# Fitting an antibody to a MerR family regulator

How can an antibody grip a surface where charged and oily side chains sit side by side? This largely helical site on a MerR family transcriptional regulator from Lysinibacillus mixes glutamates and lysines with leucines and isoleucines. A binder must cover the oily patches without stranding a charge away from water.

Target: MKIQKTYSAEEFADKVGEKVGNIRLFRKYARKFGLIDNHEVLTEDFLPAWDIAQKLHYQKGVKWENAIKHGLSEEFGIPENESTFETEIVGANIIEHKLDEIIEYLKRITIALENKA

Starting antibody Fv: VH: EVQLQQSGAELVKPGASVKLSCTSSGFTDDFYVIQWVKQRPEEGLEWIGRIYSISGDTKYDPKFQGKATITVDTSSNTAYLQLNSLTSEDTALYYCTRRELFISWGFIYWGQGTLVTVSA VL: DIQMTQSPASLSASVGETVTITCRASGNIYSSLSWFQQKQGKSPQLLVYSTSNLADGVPSRFSGSGSGTQYSLKINSLQPEDFGTYYCQHHFQAPWTFGGGTKLEIK

The predicted pose of the binder on its target:
């Protein structure tokens, strides 16, 4: 029989170093997905889902609502509206790729200018 | 074209360790999950564990706690499965799978499998 | 941890028949279930994800259904290429365990 550490929203926020408001949003969607039996309690099983969500938000620029839905969906295998999420992620990836191309061109120009100076 | 290429077959002695690899090519994103799956001859599939590339977070089936270690090197897009203290029960075909975190669940890729034979 | 019980373990059927394979979870998996097909000597391939969604390129004669703890894969009008072994896997809460498999053989 498994006994898990449980967290209030404030405790979870403190543990992961995030604003309580974002953890309350995370908990709201965990409840909407049916994952919270006691309604207001997160267990340590939610930490990987949160970690995915925060990295999507901070590293890929995904808005919190969609990042949270996706983190929960990935960790617990629960279906979500895939077309909306994929559209947002694809757009962000295209921008990142174009920025990488621009950076590469600037590197080439810099090398050429240094050789002529 | 996406591919998962697994390392070659291993013939090892009991008590040894082995490290299997799974290299991804043709994928466009570095945010993915790798699963490792065991299949003994003429038996079913057993889930070993998974690793998220984005965090390095791992989960294992309790049967493989202490037996298996899953790692990923995102710079080379290569996942690893290390098996320790090998016994004849570890003789099996080992698969890696990859799914991208940003696409639907309908796109799960399987490697070709690596046969590990543990023989005295 | 959630265990998957798959039945039948083996099944003989003729081309053109309709068969149903079932998986029962020891706890609610919230429709987080996939079906895989494995042909002799090959890696498994995804057929169905999230209970009822067909993977790309999978013929419409395959269908998945279920909820809660009870899930089924139905194959209408069996074709020669459908023979092999079928596995379910849940993805709800790790460990993401597989069912024991169903070997589907030609009669």
């Amino acid at each position: 029989m498994k006994i898990q550490k449980t967290y209030s929203a404030e405790e979870f926020a403190d543990k992961v170093g995030e604003k309580v408001g974002n953890i309350r949003l995370f908990r709201k969607y965990a409840r909407k997905f049916g994952l919270i039996d006691n309604h207001e309690v997160l267990t340590e099983d939610f930490l990987p889902a949160w970690d995915i969500a925060q990295k999507l938000h901070y590293q890929k620029g995904v808005k919190w609502e969609n990042a949270i839905k996706h983190g929960l969906s990935e960790e617990f295998g629960i279906p979500e509206n895939e077309s909306t999420f994929e559209t947002e992620i694809v757009g962000a990836n295209i921008i990142e790729h174009k920025l990488d191309e621009i950076i590469e061109y600037l590197k080439r120009i810099t090398i050429a200018l240094e050789n002529k100076a | 074209e996406v591919q998962l290429q697994q390392s070659g077959a291993e013939l090892v002695k009991p008590g040894a360790s082995v490290k299997l690899s799974c290299t991804s090519s043709g994928f466009t994103d570095d945010f993915y999950v790798i699963q490792w799956v065991k299949q003994r001859p003429e038996e079913g599939l057993e889930w070993i564990g998974r690793i998220y590339s984005i965090s390095g977070d791992t989960k294992y089936d309790p049967k493989f706690q202490g037996k298996a270690t899953i790692t990923v090197d995102t710079s080379s897009n290569t996942a690893y499965l290390q098996l320790n203290s090998l016994t004849s029960e570890d003789t099996a075909l080992y698969y890696c799978t990859r799914r991208e975190l940003f696409i639907s669940w309908g796109f799960i890729y399987w490697g070709q499998g690596t046969l590990v034979t543990v023989s005295a | 941890d959630i265990q998957m019980t798959q039945s039948p373990a083996s099944l003989s059927a003729s081309v053109g028949e309709t068969v149903t394979i079932t998986c029962r979870a020891s706890g609610n998996i919230y429709s987080s279930l996939s079906w895989f097909q494995q042909k002799q000597g090959k890696s498994p391939q995804l057929l169905v994800y999230s209970t009822s969604n067909l993977a790309d390129g999978v013929p419409s004669r395959f269908s998945g259904s279920g909820s809660g703890t009870q899930y089924s894969l139905k194959i209408n009008s069996l074709q020669p290429e459908d023979f092999g072994t079928y596995y379910c896997q849940h993805h709800f809460q790790a460990p993401w365990t597989f069912g024991g498999g169903t070997k589907l053989e030609i009669k």

Every structure and outcome here is computed by a model, and none is measured. Residues are numbered sequentially along each chain, not by an antibody scheme. Each candidate mutates the running best, initially the starting antibody.

## The first heavy loop and second light loop

Heavy F31 rests against target Q59 and K60. If the running best acquires heavy F31→Q, which way does binding move?

Prediction: downward, most likely. The model finds no reliable pose. The ring probably covers the hydrocarbon stems of those target side chains better than a polar amide can.

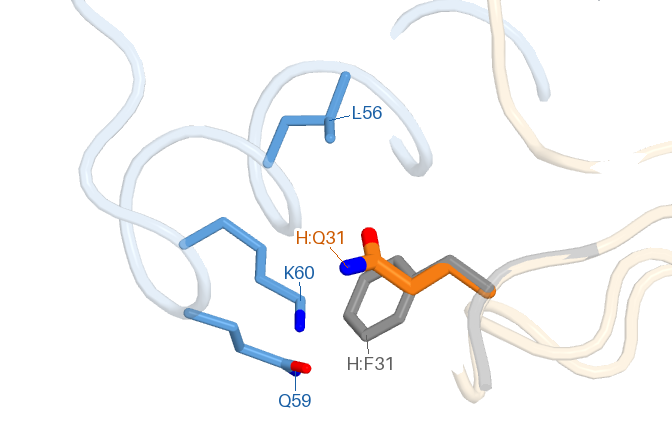
Heavy F31→Q on the earlier pose near target L56, Q59 and K60, with the old side chain gray, the new one orange and target residues blue. In every panel, a dashed line is a polar contact in that particular model; the discussion ignores those that don't recur across predictions.

Light S50 lies against target P79. Is light S50→D a help, a hindrance or neither?

Prediction: a hindrance. The pose is again uncertain. Proline offers a carboxylate no partner, so the charge may be costly here.

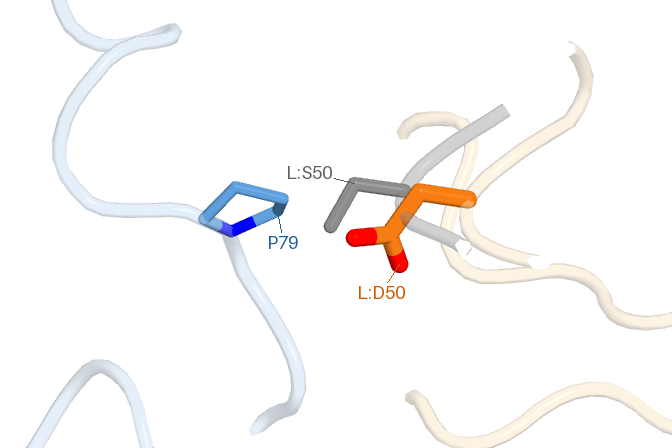
Light S50→D beside target P79.

## Across the central helices

Heavy Y52 touches target I52 and hydrogen-bonds to E75. Heavy F102 meets target L56, K60, F85 and I89, while light F92 meets target L35 and F76. Does combining heavy Y52→I, heavy F102→L and light F92→Y tighten binding?

Prediction: yes, greatly, and all three mutations carry forward. The antibody shifts position. Heavy I52 keeps target I52 but lacks the hydrogen bond, heavy L102 meets target L56, K60 and N93, and light Y92 moves to target G77 and I78. Smaller heavy side chains may allow a better fit, but no single mutation can be credited.

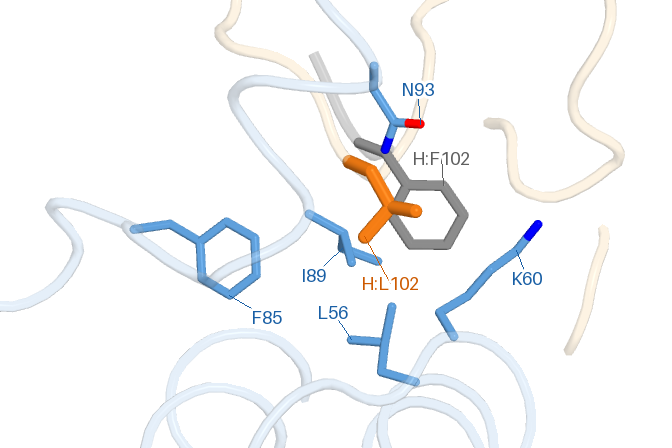
Heavy F102→L, with the old binder on the new pose, near target L56, K60, F85, I89 and N93.

Heavy S55 grazes target P48, D51 and I52. Heavy L101 touches target E74 and makes a backbone hydrogen bond to H70, and light Y30 touches target P79. Where do heavy S55→A, heavy L101→Y and light Y30→F together take binding?

Prediction: sharply downward. Heavy Y101 adds target I52 and L56, heavy A55 remains marginal and light F30 keeps target P79, while heavy F31 loses target Q59. The larger ring at heavy 101 may strain the fit, though any of the three could be responsible.

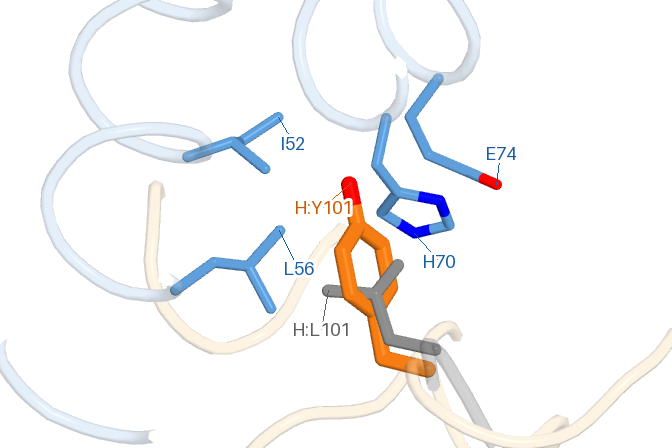
Heavy L101→Y among target I52, L56, H70 and E74.

Heavy D57 touches target P48 and sits close to E75, another acid. What is your verdict on heavy D57→S?

Prediction: a help, and it joins the running best. Serine keeps target P48 and hydrogen-bonds to E75. Heavy R50 switches its hydrogen bond from the target's E74 backbone to that of E75, and heavy K59 loses its salt bridge to E75. Replacing repulsion with a hydrogen bond probably outweighs that loss.

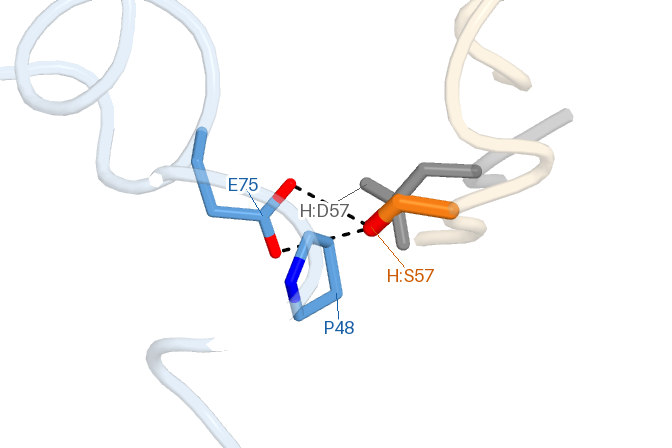
Heavy D57→S beside target P48 and E75.

Heavy I54 contacts target I52 and K55, with a backbone hydrogen bond to the latter. Does heavy I54→V bind more tightly?

Prediction: no, binding is essentially unchanged, so isoleucine stays. Valine loses the packing against target K55 but keeps the other two interactions, which may be the ones that matter. New contacts elsewhere, both attractive and repulsive, bring no net gain.

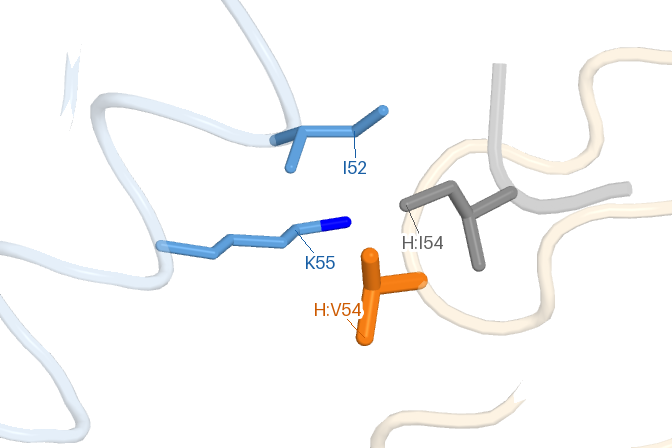
Heavy I54→V beside target I52 and K55.

Light S32 now only brushes target P79. Which way would light S32→A move binding?

Prediction: probably nowhere, and serine stays. Alanine makes no lasting contact, suggesting that the hydroxyl contributes little in this pose.

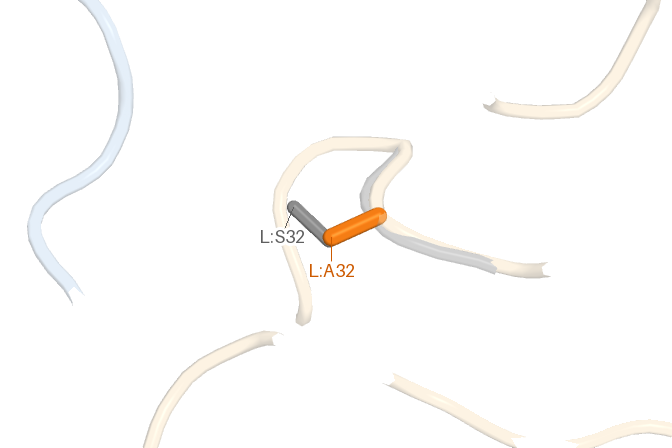
Light S32→A, with the old binder on the new pose and no target residue close enough to draw.

Heavy L102 now lies against target K60 and I89. Does heavy L102→Q help or hinder?

Prediction: neither, really, so leucine stays. Glutamine touches target L56 and K60. Its methylenes can plausibly stand in for leucine at this partly polar spot.

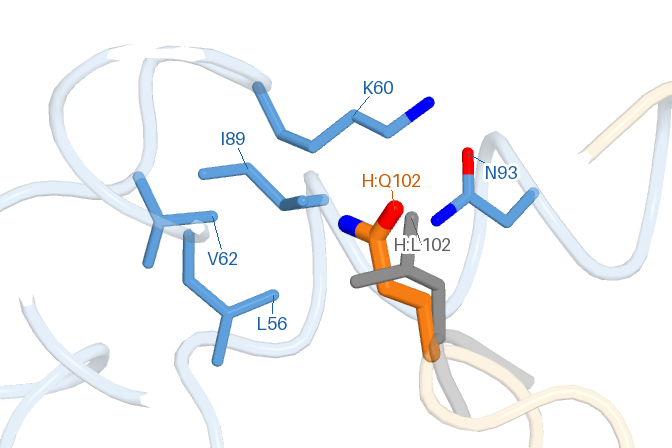
Heavy L102→Q, with the old binder on the new pose, near target L56, K60, V62, I89 and N93.

## The acidic patch and its neighbours

Heavy S55 now nestles against target P48 and I52. Is the heavy S55→Y variant a tighter binder?

Prediction: no, it is much weaker. Tyrosine touches target P48 and D51 instead, and heavy R50 loses its hydrogen bond to the target's E75 backbone. The ring is probably too bulky and disturbs its neighbours.

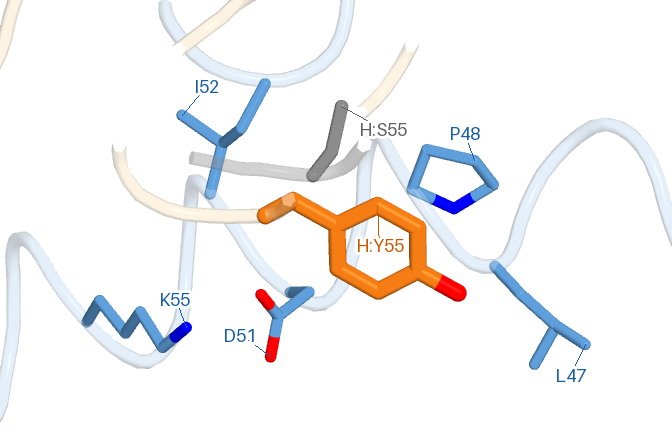
Heavy S55→Y near target L47, P48, D51, I52 and K55.

Heavy R50 hydrogen-bonds to the backbone of target E75. Suppose the running best acquires heavy R50→K: where does binding go?

Prediction: downward. The pose shifts and lysine merely skims target E74, although heavy K59 regains its salt bridge to target E75. Positive charge alone seems insufficient without arginine's reach and hydrogen-bonding geometry.

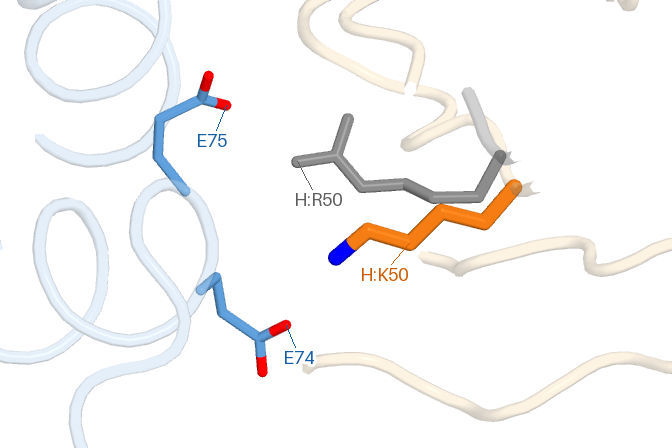
Heavy R50→K near target E74 and E75.

Light Y92 lies on target G77 and P79. How would you judge light Y92→F, which restores the original residue?

Prediction: neither help nor hindrance, and tyrosine stays. Phenylalanine covers target G77, I78 and P79, so the ring appears to serve without the hydroxyl.

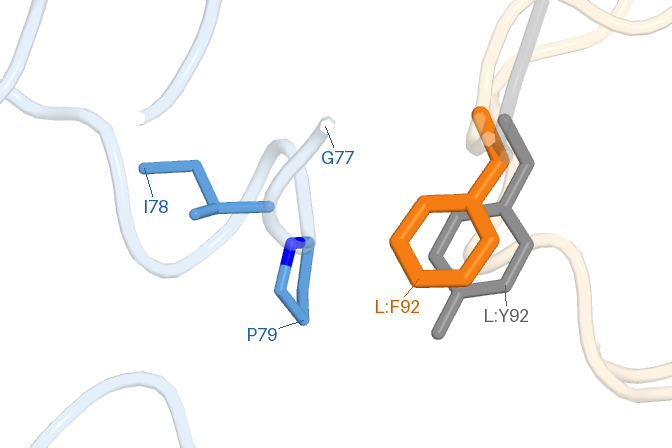
Light Y92→F against target G77, I78 and P79.

Return to heavy R50 and its bond to the target's E75 backbone. Does heavy R50→L bind more tightly?

Prediction: no, binding is weaker. Leucine makes no consistent contact, and heavy S57 loses target P48. Heavy K59 engages both the backbone and the charge of target E75, yet apparently cannot replace the arginine.

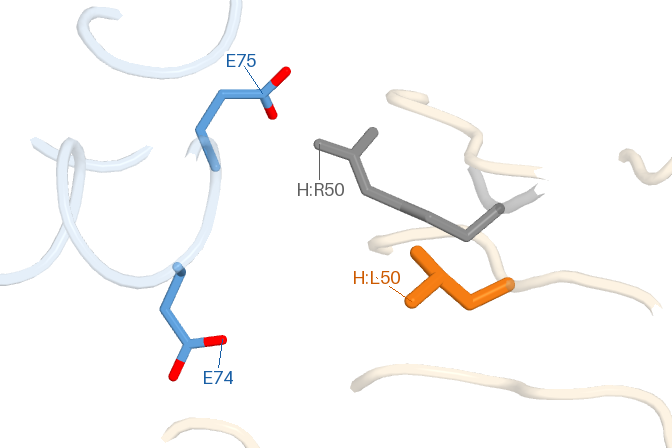
Heavy R50→L near target E74 and E75.

## The margins of the interface

Light P95 has no regular contact with the target. In which direction would light P95→L move binding?

Prediction: upward, and the mutation is kept. Leucine makes no steady contact either. Heavy L101 gains target I52 and L56, and heavy I103 gains target V90, while light Y30 loses target P79 and light Y92 loses target G77. The effect looks indirect: removing a rigid proline may let the loops settle differently.

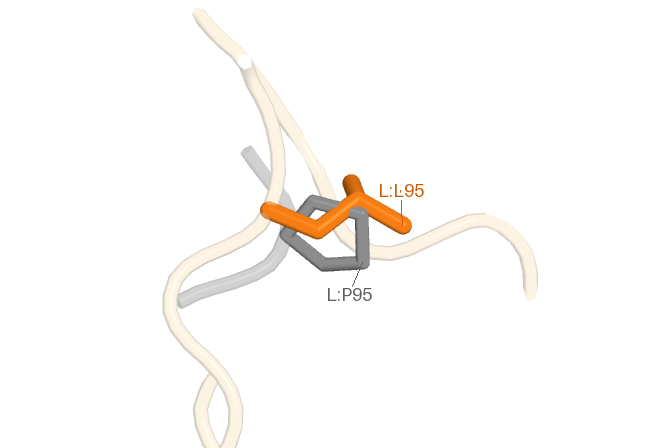
Light P95→L, with the old binder on the new pose and no target residue close enough to draw.

Heavy T28 hardly reaches target E96 and D100. Is heavy T28→I a help, a hindrance or neither?

Prediction: neither, so threonine stays. Isoleucine leans on target E96, while heavy L101 loses target I52. An oily group probably earns little on this acidic rim.

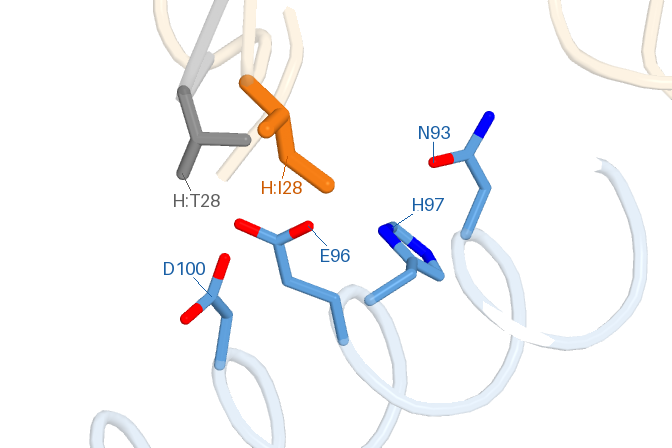
Heavy T28→I near target N93, E96, H97 and D100.

## The whole interface

The best design carries heavy Y52→I, D57→S and F102→L with light F92→Y and P95→L. It is predicted to bind far better than the start, with a confidently modelled interface.

Final design: VH: EVQLQQSGAELVKPGASVKLSCTSSGFTDDFYVIQWVKQRPEEGLEWIGRIISISGSTKYDPKFQGKATITVDTSSNTAYLQLNSLTSEDTALYYCTRRELLISWGFIYWGQGTLVTVSA VL: DIQMTQSPASLSASVGETVTITCRASGNIYSSLSWFQQKQGKSPQLLVYSTSNLADGVPSRFSGSGSGTQYSLKINSLQPEDFGTYYCQHHYQALWTFGGGTKLEIK

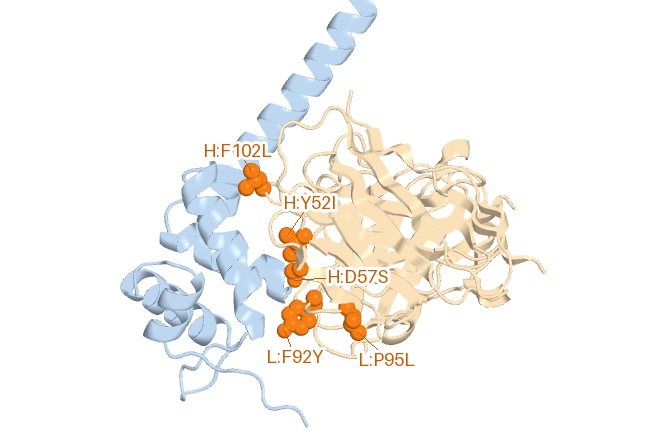
The final complex, with the target pale blue, the binder pale orange and side chains that differ from the start as orange spheres.

The predictions favor nonpolar cover for the target stretch from I52 to K60: a ring at heavy 31 and aliphatic side chains at heavy 52, 54 and 101. Heavy 102 accepts leucine or glutamine. At target E74 and E75, the favored design uses heavy R99 for a salt bridge, heavy R50 for a backbone hydrogen bond and neutral serine at heavy 57. Either tested ring at light 92 covers target I78 and P79, and leucine is preferred to proline at light 95, away from direct contact.

The predictions argue against aspartate at heavy 57 or light 50, glutamine at heavy 31, a bulky ring at heavy 55, and lysine or leucine in place of heavy R50.